# Side-chain changes in a minibinder against a DUF1579 protein

The target is a DUF1579 domain-containing protein from Micromonosporaceae.

Target sequence: MIERLEPLVGRWRSSGRTVDGMQIAGTDAYEWFPGRGFLVHHVDVRMGEDRVRAIELIGDPDPTDGGRLRMRAFDGQGWYGEMRASVDEAGVWTFAGDTMRATLTIDPDGKTMAAKWKRSTDGATWVDWMDMEFAREA

Starting binder sequence: GEEFLRELKELIKKFPAVFEKVKEIGKSSSETELRAKSKQFNLFPHFFEIRQLVRKYPEEFRKVLEAARRGDKKEKFREFAKIVEEVERS

Co-folded model of the target and the binder:
């Protein structure tokens, strides 16, 4: 499963919008950590007037959880978050955490991606949050 | 003013569970308790609307903003919770 992360590798121009119209723009970059045991995801976006900078390590599959990859994210304000990542036969990624979740699709030519995010306050009711598009930087 | 009260009441109504959890964090008696509740509740996806509101009304949130500049998370949440409770009573 971890080898299926390869199409994400690179630098992406990110753009999107929340369901309430908040603009999102910036960059997302993915690179293998030496040894290829983790993909490192660098986030640098603005969500409205907030600048969101974070790093996320993706790897460490959990054999007790169907081999889903662990996603561990850190921001500059001391936030720590965890999600689990899986990918289906069609190549659609699912990211699932306690209060946020997404699907990510990668176009077959590897030049664009799209993510649809939902959020929850109770883990039971999930509502649309934001849609993101990513273009590989030329 | 009146616009501030309306907007905060509307946001509380939109995310009542978020604001109950924020008030619970604000009642923490120690930094250790505050960190544990913040981690347990994991409200990150909902902070963006709250931060936008705080930026729009800096006078009403002056003590929250001052605590944030000092890095005083306990005071920040306590002052925010006081404002929420005051608005809920009005």
């Amino acid at each position: 499963m971890i080898e299926r992360l390869e199409p994400l590798v690179g630098r992406w121009r990110s753009s999107g919008r929340t369901v309430d119209g908040m603009q999102i723009a910036g960059t997302d970059a993915y690179e293998w950590f030496p040894g290829r045991g983790f993909l490192v995801h660098h986030v640098d976006v603005r969500m409205g007037e907030d600048r969101v900078r974070a790093i996320e390590l993706i790897g460490d599959p959990d054999p007790t959880d169907g081999g889903r990859l662990r996603m561990r994210a850190f921001d500059g304000q001391g936030w720590y978050g965890e999600m689990r990542a899986s990918v289906d036969e069609a190549g659609v990624w699912t990211f699932a955490g306690d209060t946020m979740r997404a699907t990510l699709t990668i176009d077959p030519d590897g030049k664009t991606m799209a993510a649809k995010w939902k959020r929850s306050t109770d883990g039971a009711t999930w509502v649309d949050w934001m849609d993101m598009e990513f273009a590989r930087e030329a | 003013g009146e616009e501030f009260l309306r907007e905060l009441k509307e946001l509380i109504k939109k995310f009542p569970a978020v604001f109950e959890k924020v008030k619970e964090i604000g009642k923490s008696s120690s930094e250790t308790e505050l960190r544990a509740k913040s981690k347990q509740f994991n409200l990150f996806p909902h902070f963006f609307e709250i931060r936008q509101l705080v930026r729009k009304y800096p006078e009403e949130f002056r003590k929250v903003l001052e605590a944030a500049r000092r890095g005083d998370k306990k005071e920040k949440f306590r002052e925010f919770a006081k404002i929420v409770e005051e608005v809920e009573r009005s």

Every structure and every effect on binding described here is a computed prediction, at best a reasonable guess, and none has been measured.

Trial 1. With the binder's lysine 76 changed to tyrosine, predicted binding weakens sharply. Lys76 sits in helix 6 and has no consistent contact with the target, yet the variant cannot be placed on the target with any confidence. The contacts do not explain this, and the starting design remains the baseline.

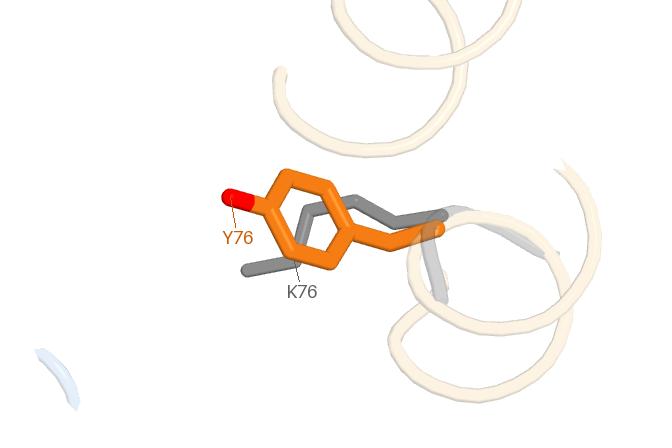
Lysine 76 to tyrosine, overlaid on the earlier pose, with the old side chain gray and the new one orange; target residues, blue in these close-ups, are too distant to appear. Here and below, any dashes link polar atoms that lie close in one sampled model; the text goes by what most predictions agree on, which may be fewer bonds.

Trial 2. Changing arginine 55 to leucine yields a binder predicted to grip the target far less firmly than the baseline. From helix 4, Arg55 lies against the target's Glu49 and forms a salt bridge with its Asp50. With leucine, no reliable binding mode emerges. This acidic patch probably needs a positive partner, so the arginine stays.

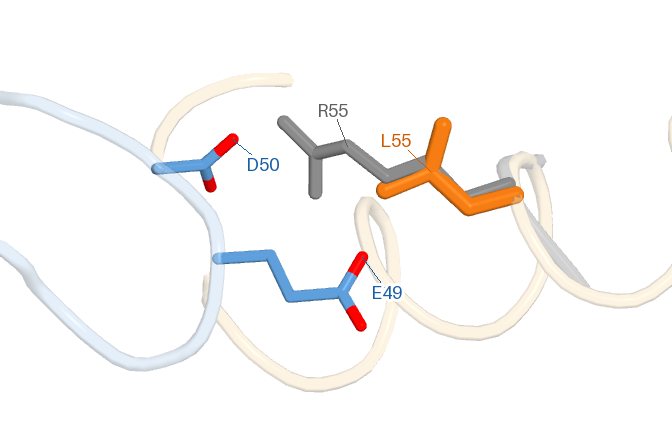
Arginine 55 to leucine, overlaid on the earlier pose, with the target's Glu49 and Asp50.

Trial 3. Swapped into the baseline, the histidine 46 to phenylalanine change boosts predicted binding. His46, in helix 4, rests on the target's Arg119 and Thr121; phenylalanine keeps both and adds Thr99. The binder's Phe41 and Phe44 also gain packing, while its Val18 and Lys21 leave Thr121 and its Asn42 loses a hydrogen bond to Thr99. A larger, less polar ring plausibly fits better against the threonine methyl groups and the arginine's long side chain. This becomes the baseline.

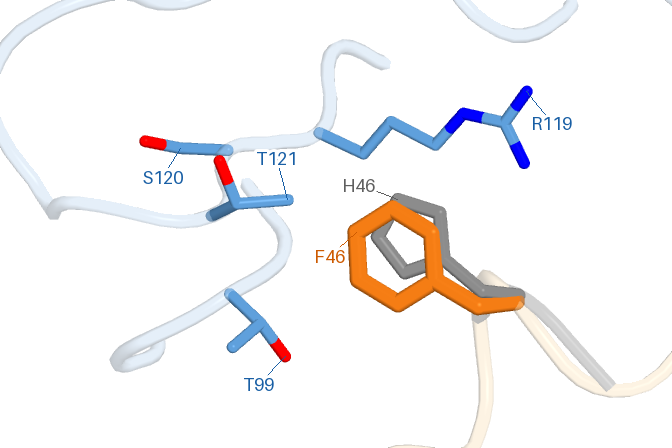
Histidine 46 to phenylalanine, with the target's Thr99, Arg119, Ser120 and Thr121.

Trial 4. With phenylalanine 41 to threonine, glutamate 49 to aspartate and arginine 55 to glutamine, the variant's predicted engagement with the target fades. In the loop before helix 4, Thr41 only grazes the target's Thr99 and Thr121, which the ring had covered. The binder's Asp49 behaves like the glutamate, pairing with the target's Arg119 while sitting near the like-charged Asp20. Gln55 offers a hydrogen bond to the target's Asp50 in place of salt bridges to its Glu49 and Asp50. Lost packing and lost charge are both reasonable suspects, and none of the changes is kept.

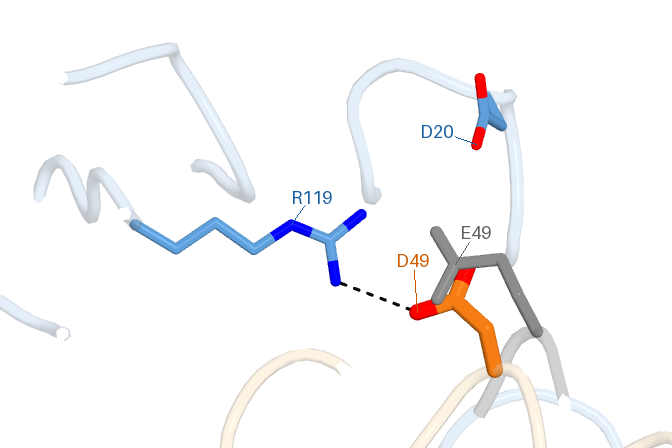
Glutamate 49 to aspartate, with the target's Asp20 and Arg119.

Trial 5. With phenylalanine 46 changed to tyrosine, predicted binding improves. The ring gives up the target's Thr99 but stays on Arg119 and Thr121, and now packs against Ser120 and hydrogen bonds to its backbone. The binder's Lys21 regains a hydrogen bond to the Thr121 backbone, although its Lys39 and Phe41 lose packing. The added hydroxyl presumably anchors the ring to a polar group that phenylalanine cannot use. Tyr46 enters the baseline.

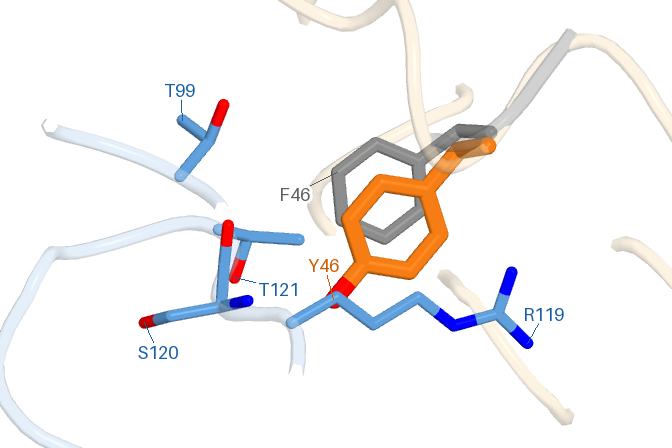
Phenylalanine 46 to tyrosine, with the target's Thr99, Arg119, Ser120 and Thr121.

Trial 6. Combining alanine 17 to glutamate, lysine 39 to arginine and tyrosine 46 to phenylalanine yields a binder predicted to grip about as firmly as the baseline. In helix 2, Glu17 packs against and hydrogen bonds to the target's Thr121, which alanine hardly reached. In helix 3, Arg39 finds the target's Tyr80, where the lysine had no regular partner. Phe46 returns to Thr99 and forfeits the bond to Ser120. Gains and losses may simply cancel, and the baseline is unchanged.

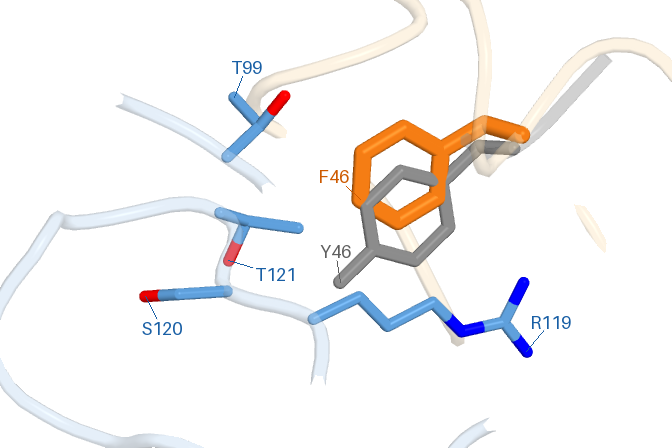
Tyrosine 46 to phenylalanine, with the target's Thr99, Arg119, Ser120 and Thr121.

Trial 7. Swapped into the baseline together, alanine 17 to glutamate, tyrosine 46 to phenylalanine and phenylalanine 48 to proline severely impair predicted binding. Phe48, in helix 4, covers a hydrophobic patch formed by the target's Met47, Val52 and Trp129; proline touches Met22 and Trp129 instead. The whole binder shifts, bringing Phe46 onto the target's Thr99, Met100, Arg119 and Trp129, and Glu17 against its Thr121 and Asp122. Proline may distort the helix, but this trial cannot separate the three changes. All are dropped.

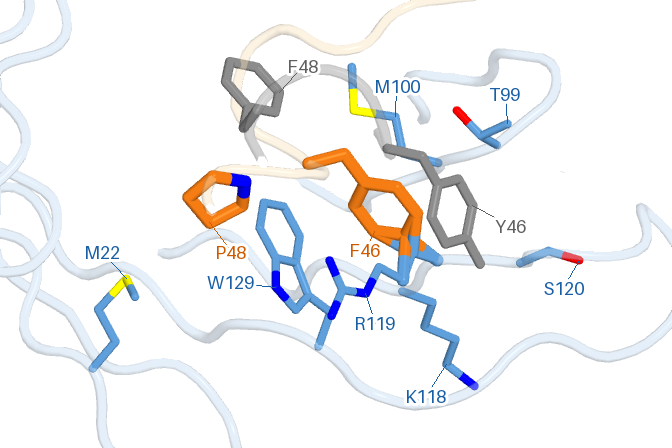
Tyrosine 46 to phenylalanine and phenylalanine 48 to proline, with the old binder overlaid on the new pose and target residues including Met22, Thr99, Met100, Arg119 and Trp129.

Trial 8. With phenylalanine 41 to isoleucine, phenylalanine 48 to leucine and arginine 55 to isoleucine, the variant's engagement likely falls a long way. Ile41 makes only glancing contact, much as Phe41 does in this baseline, and Leu48 keeps the same three target partners as the ring it replaces. Ile55 lies against the target's Glu49 and Asp50 but cannot form a salt bridge. Given trial 2, the missing charge is my first suspect, though it is not isolated here. The baseline stands.

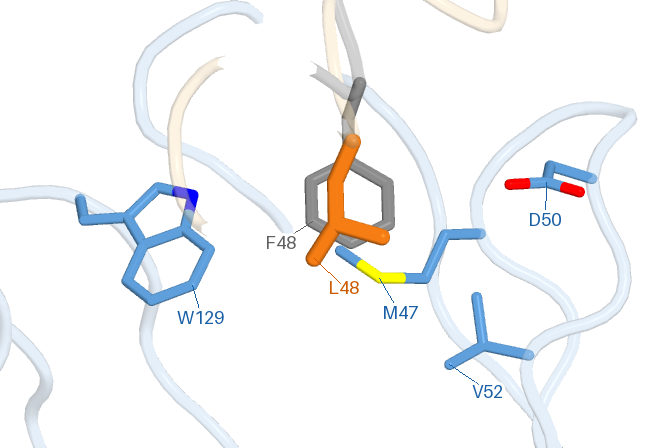
Phenylalanine 48 to leucine, with the target's Met47, Asp50, Val52 and Trp129.

Trial 9. With alanine 17 changed to glutamate on its own, predicted binding weakens greatly. Glu17 packs on the target's Thr121 without hydrogen bonding to it. The binder's Lys21 loses its bond to that residue's backbone, and its Arg51 loses a salt bridge to the target's Asp50. An unpartnered carboxylate at the interface could be costly, but the same change was tolerated in trial 6, so its effect seems to depend on context. Ala17 stays.

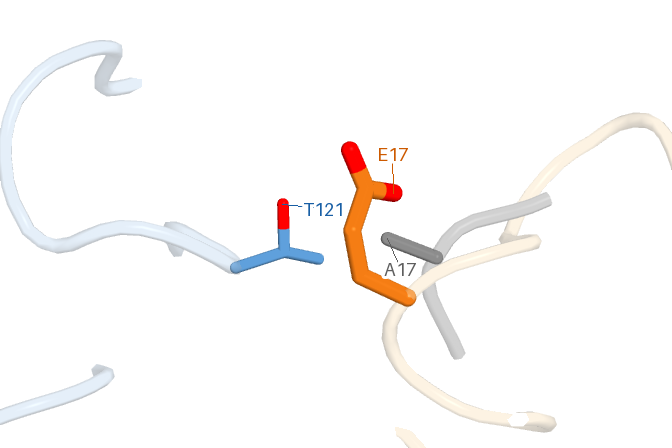
Alanine 17 to glutamate, with the target's Thr121.

Trial 10. Changing only phenylalanine 48 to proline yields a binder expected to hold the target much less firmly. Where Phe48 sat on the target's Met47, Val52 and Trp129, there is now no dependable arrangement to inspect. Proline lacks a backbone NH and restricts the chain's geometry, so it probably disturbs helix 4, which carries much of the interface. This change could by itself account for trial 7, and it is discarded.

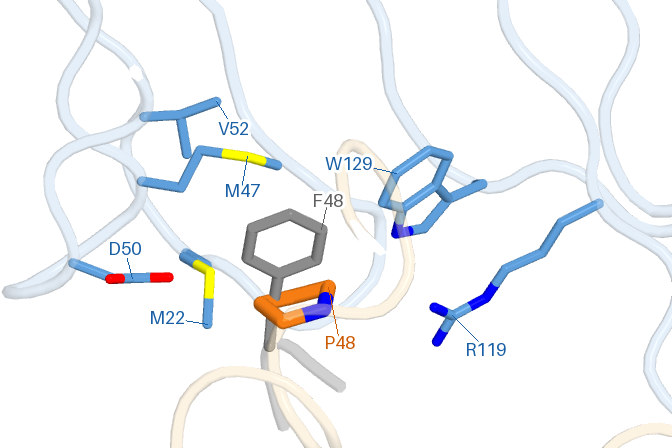
Phenylalanine 48 to proline, with the target's Met22, Met47, Asp50, Val52, Arg119 and Trp129.

Trial 11. Swapped into the baseline, the phenylalanine 15 to tyrosine change impairs predicted binding. Phe15, in the loop after helix 1, just brushes the target's Arg119, and tyrosine forms a hydrogen bond to it. The binder's Lys39 and Phe41 gain packing, while its Lys21 loses the bond to the target's Thr121. These contacts give no clear reason for the decline, and they show that a new hydrogen bond need not be a net gain. Phe15 is retained.

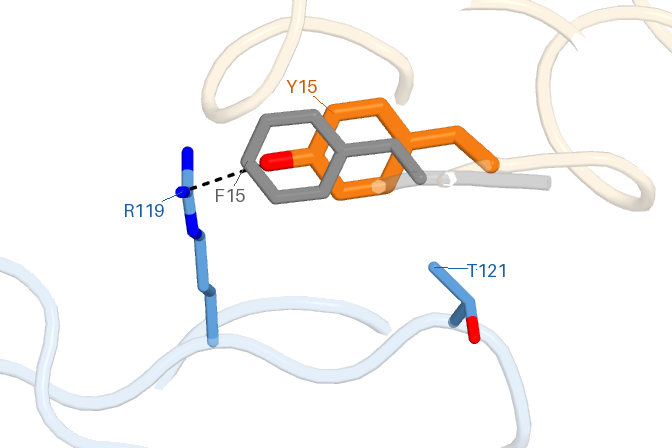
Phenylalanine 15 to tyrosine, with the target's Arg119 and Thr121.

Trial 12. The phenylalanine 44 to leucine variant's engagement with the target likely fades. Both side chains, at the start of helix 4, pack against the target's Trp79, and no other contact changes. The difference is presumably in the quality of that packing, since leucine offers less surface and no aromatic ring. The baseline keeps Phe44.

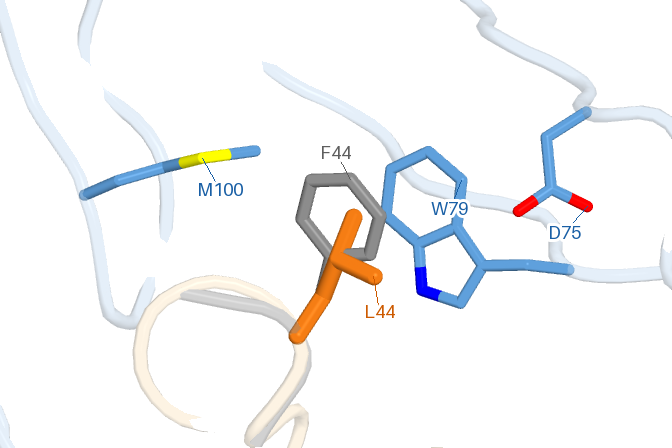
Phenylalanine 44 to leucine, with the target's Asp75, Trp79 and Met100.

Trial 13. With alanine 17 to glutamate, leucine 34 to valine and tyrosine 46 to phenylalanine, predicted binding weakens. As in trial 6, Glu17 hydrogen bonds to the target's Thr121 and Phe46 loses the bond to Ser120. Position 34, in helix 3, makes no lasting target contact with either side chain. This binder differs from that of trial 6 only in having Val34 and lacking Arg39, so either Arg39 was compensating or valine, a poorer helix former, carries a cost. Nothing is carried forward.

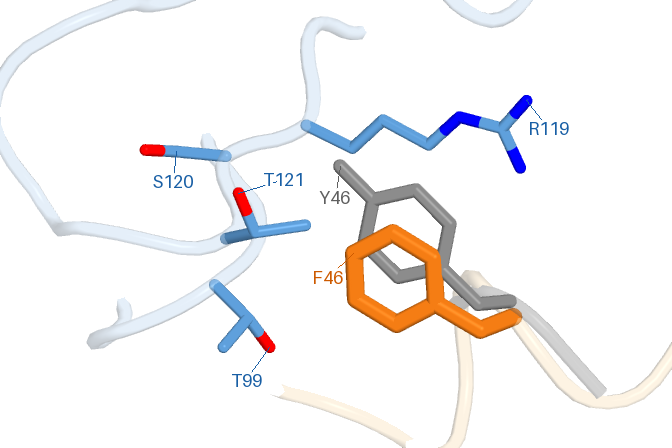
Tyrosine 46 to phenylalanine, with the target's Thr99, Arg119, Ser120 and Thr121.

Trial 14. Changing tyrosine 46 to alanine yields a binder with a far weaker predicted grip. It removes both the ring lying on the target's Arg119, Ser120 and Thr121 and the hydrogen bond to Ser120, and the binder no longer settles into a credible position. Histidine, phenylalanine and tyrosine all support a complex, which suggests that the ring is the main requirement and the hydroxyl a refinement. Tyr46 stays.

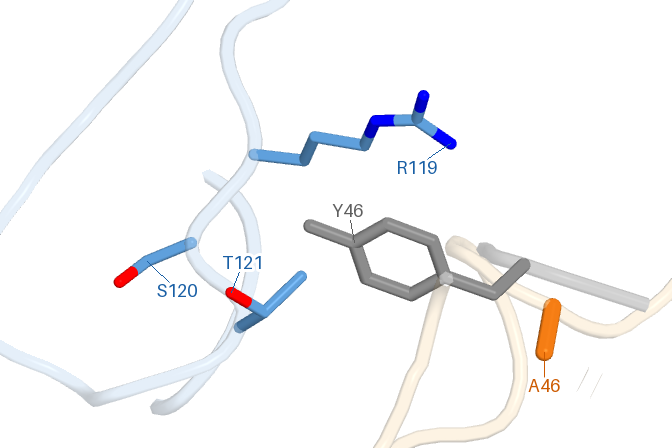
Tyrosine 46 to alanine, with the target's Arg119, Ser120 and Thr121.

Trial 15. Swapped into the baseline, the glutamate 49 to phenylalanine change badly impairs predicted binding. The binder's Glu49, in helix 4, forms a salt bridge with the target's Arg119 but also lies near its Asp20. Phenylalanine removes attraction and repulsion alike, adds bulk, and leaves the binder's placement uncertain. I infer that the salt bridge is worth more than the nearby like charge costs. The change is rejected.

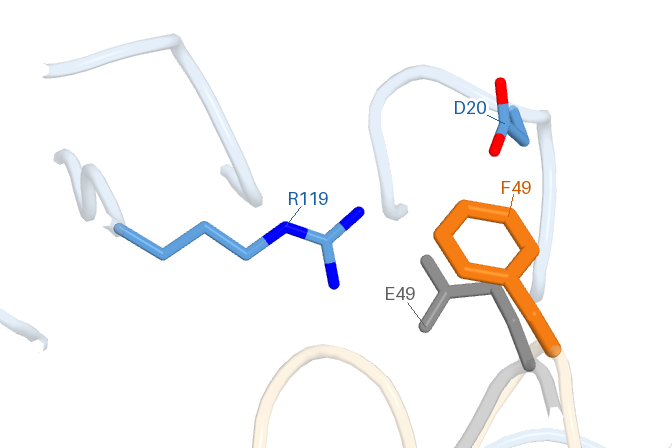
Glutamate 49 to phenylalanine, overlaid on the earlier pose, with the target's Asp20 and Arg119.

Trial 16. With phenylalanine 48 to asparagine, glutamate 49 to aspartate and leucine 65 to valine, the variant's engagement likely intensifies. Asn48 leaves the target's Val52 and Trp129, packs on Met22 and Met47, and hydrogen bonds to Asp50 and the Met47 backbone. The binder's Phe44 moves off Trp79 and now covers Val52, Met100 and Trp129, so the hydrophobic patch stays occupied. The binder's Asp49 keeps the Arg119 salt bridge and, unlike in trial 4, avoids Asp20. Position 65, in helix 5, remains out of regular contact. Elsewhere the binder's Lys39 gains a salt bridge to the target's Glu82, while its Lys14 and Lys21 lose their links to Asp20 and Thr121. No single change can be credited, and all three enter the baseline.

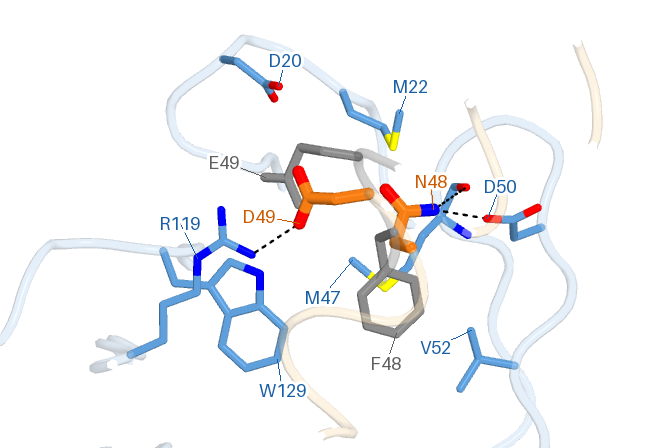
Phenylalanine 48 to asparagine and glutamate 49 to aspartate, with the target's Asp20, Met22, Met47, Asp50, Val52, Arg119 and Trp129.

Trial 17. With phenylalanine 44 to leucine, proline 45 to serine and asparagine 48 to methionine, predicted binding drops steeply. In the baseline, Pro45 nestles among the target's Thr99, Met100, Arg119 and Trp129, with its backbone hydrogen bonded to Arg119. The variant alters that residue, shrinks the side chain covering the hydrophobic patch and removes the polar group at 48, and no trustworthy complex results. Leu44 was unfavorable in trial 12, but the blame here cannot be apportioned. The baseline holds.

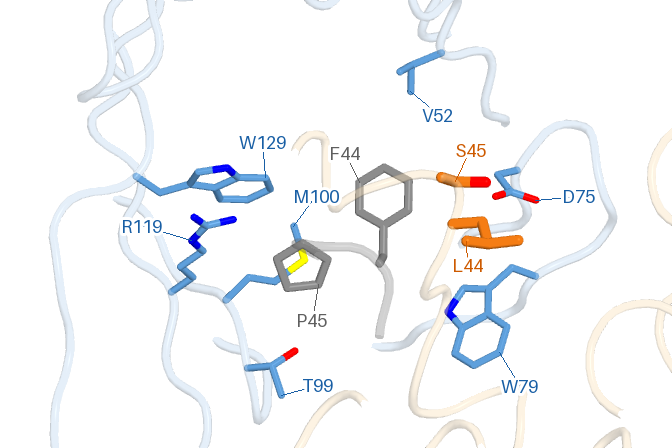
Proline 45 to serine and phenylalanine 44 to leucine, overlaid on the earlier pose, with target residues including Val52, Trp79, Met100, Arg119 and Trp129.

Trial 18. Changing leucine 43 to tyrosine yields a binder predicted to grip much less firmly. Leu43, in the loop before helix 4, packs on the target's Trp79, whereas tyrosine finds no stable partner. The binder's Asn42 and Phe44 pick up packing on Trp79, but its Ser38 leaves that ring, its Lys39 loses Glu82 and its Phe41 loses Thr121. The larger side chain probably does not fit and unsettles its neighbors. Leu43 is kept.

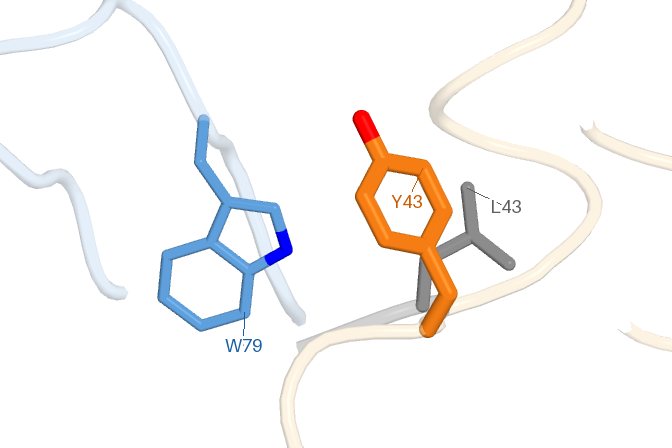
Leucine 43 to tyrosine, with the target's Trp79.

Trial 19. Swapped into the baseline, the asparagine 42 to histidine change strongly impairs predicted binding. In the same loop, Asn42 hydrogen bonds to the target's Trp79, and through its backbone to Asp98 and Thr99. Histidine rests on the target's Gly81 and keeps only the Thr99 bond, and the binder's Lys39 again loses its salt bridge to Glu82. The compact amide appears to fit this network in a way the bulkier ring cannot. Asn42 stays.

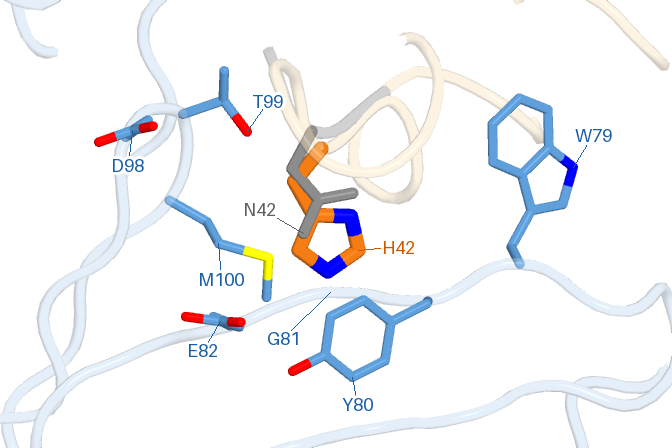
Asparagine 42 to histidine, with target residues including Trp79, Gly81, Glu82, Asp98 and Thr99.

The best design overall is that of trial 16, which carries histidine 46 to tyrosine, phenylalanine 48 to asparagine, glutamate 49 to aspartate and leucine 65 to valine. It is predicted to bind far better than the starting design, with a confidently modelled interface.

Final binder sequence: GEEFLRELKELIKKFPAVFEKVKEIGKSSSETELRAKSKQFNLFPYFNDIRQLVRKYPEEFRKVVEAARRGDKKEKFREFAKIVEEVERS

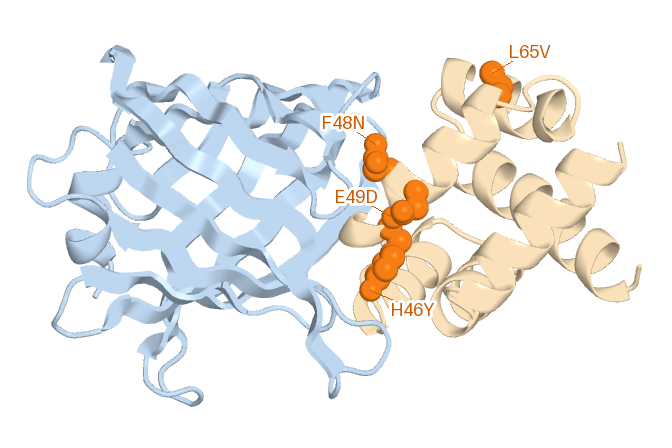
The whole final complex, with the target pale blue, the binder pale orange and the side chains that differ from the start as orange spheres.

The predictions favor an interface carried by the binder's helix 4 and the loop leading into it. In the loop, they favor a small hydrogen-bonding amide at 42 and leucine at 43, both addressing the target's Trp79. In the helix, Phe44 and Pro45 cover the nonpolar surface around the target's Met100 and Trp129, although the proline is never tested alone. Position 46 needs a ring against the target's Arg119 and Thr121, preferably tyrosine, which also bonds to the Ser120 backbone. Position 48 can be polar, with asparagine favored in the company of Asp49 and Val65. Two charge pairs appear important: an acid at binder position 49 for the target's Arg119, and arginine at 55 for the target's Glu49 and Asp50.

The predictions disfavor removing either charge, placing proline at 48, shrinking the rings at 44 or 46, or putting bulkier rings at 42 or 43. They also count against tyrosine at 15 or 76 and glutamate alone at 17, so even positions with little or no contact with the target deserve caution.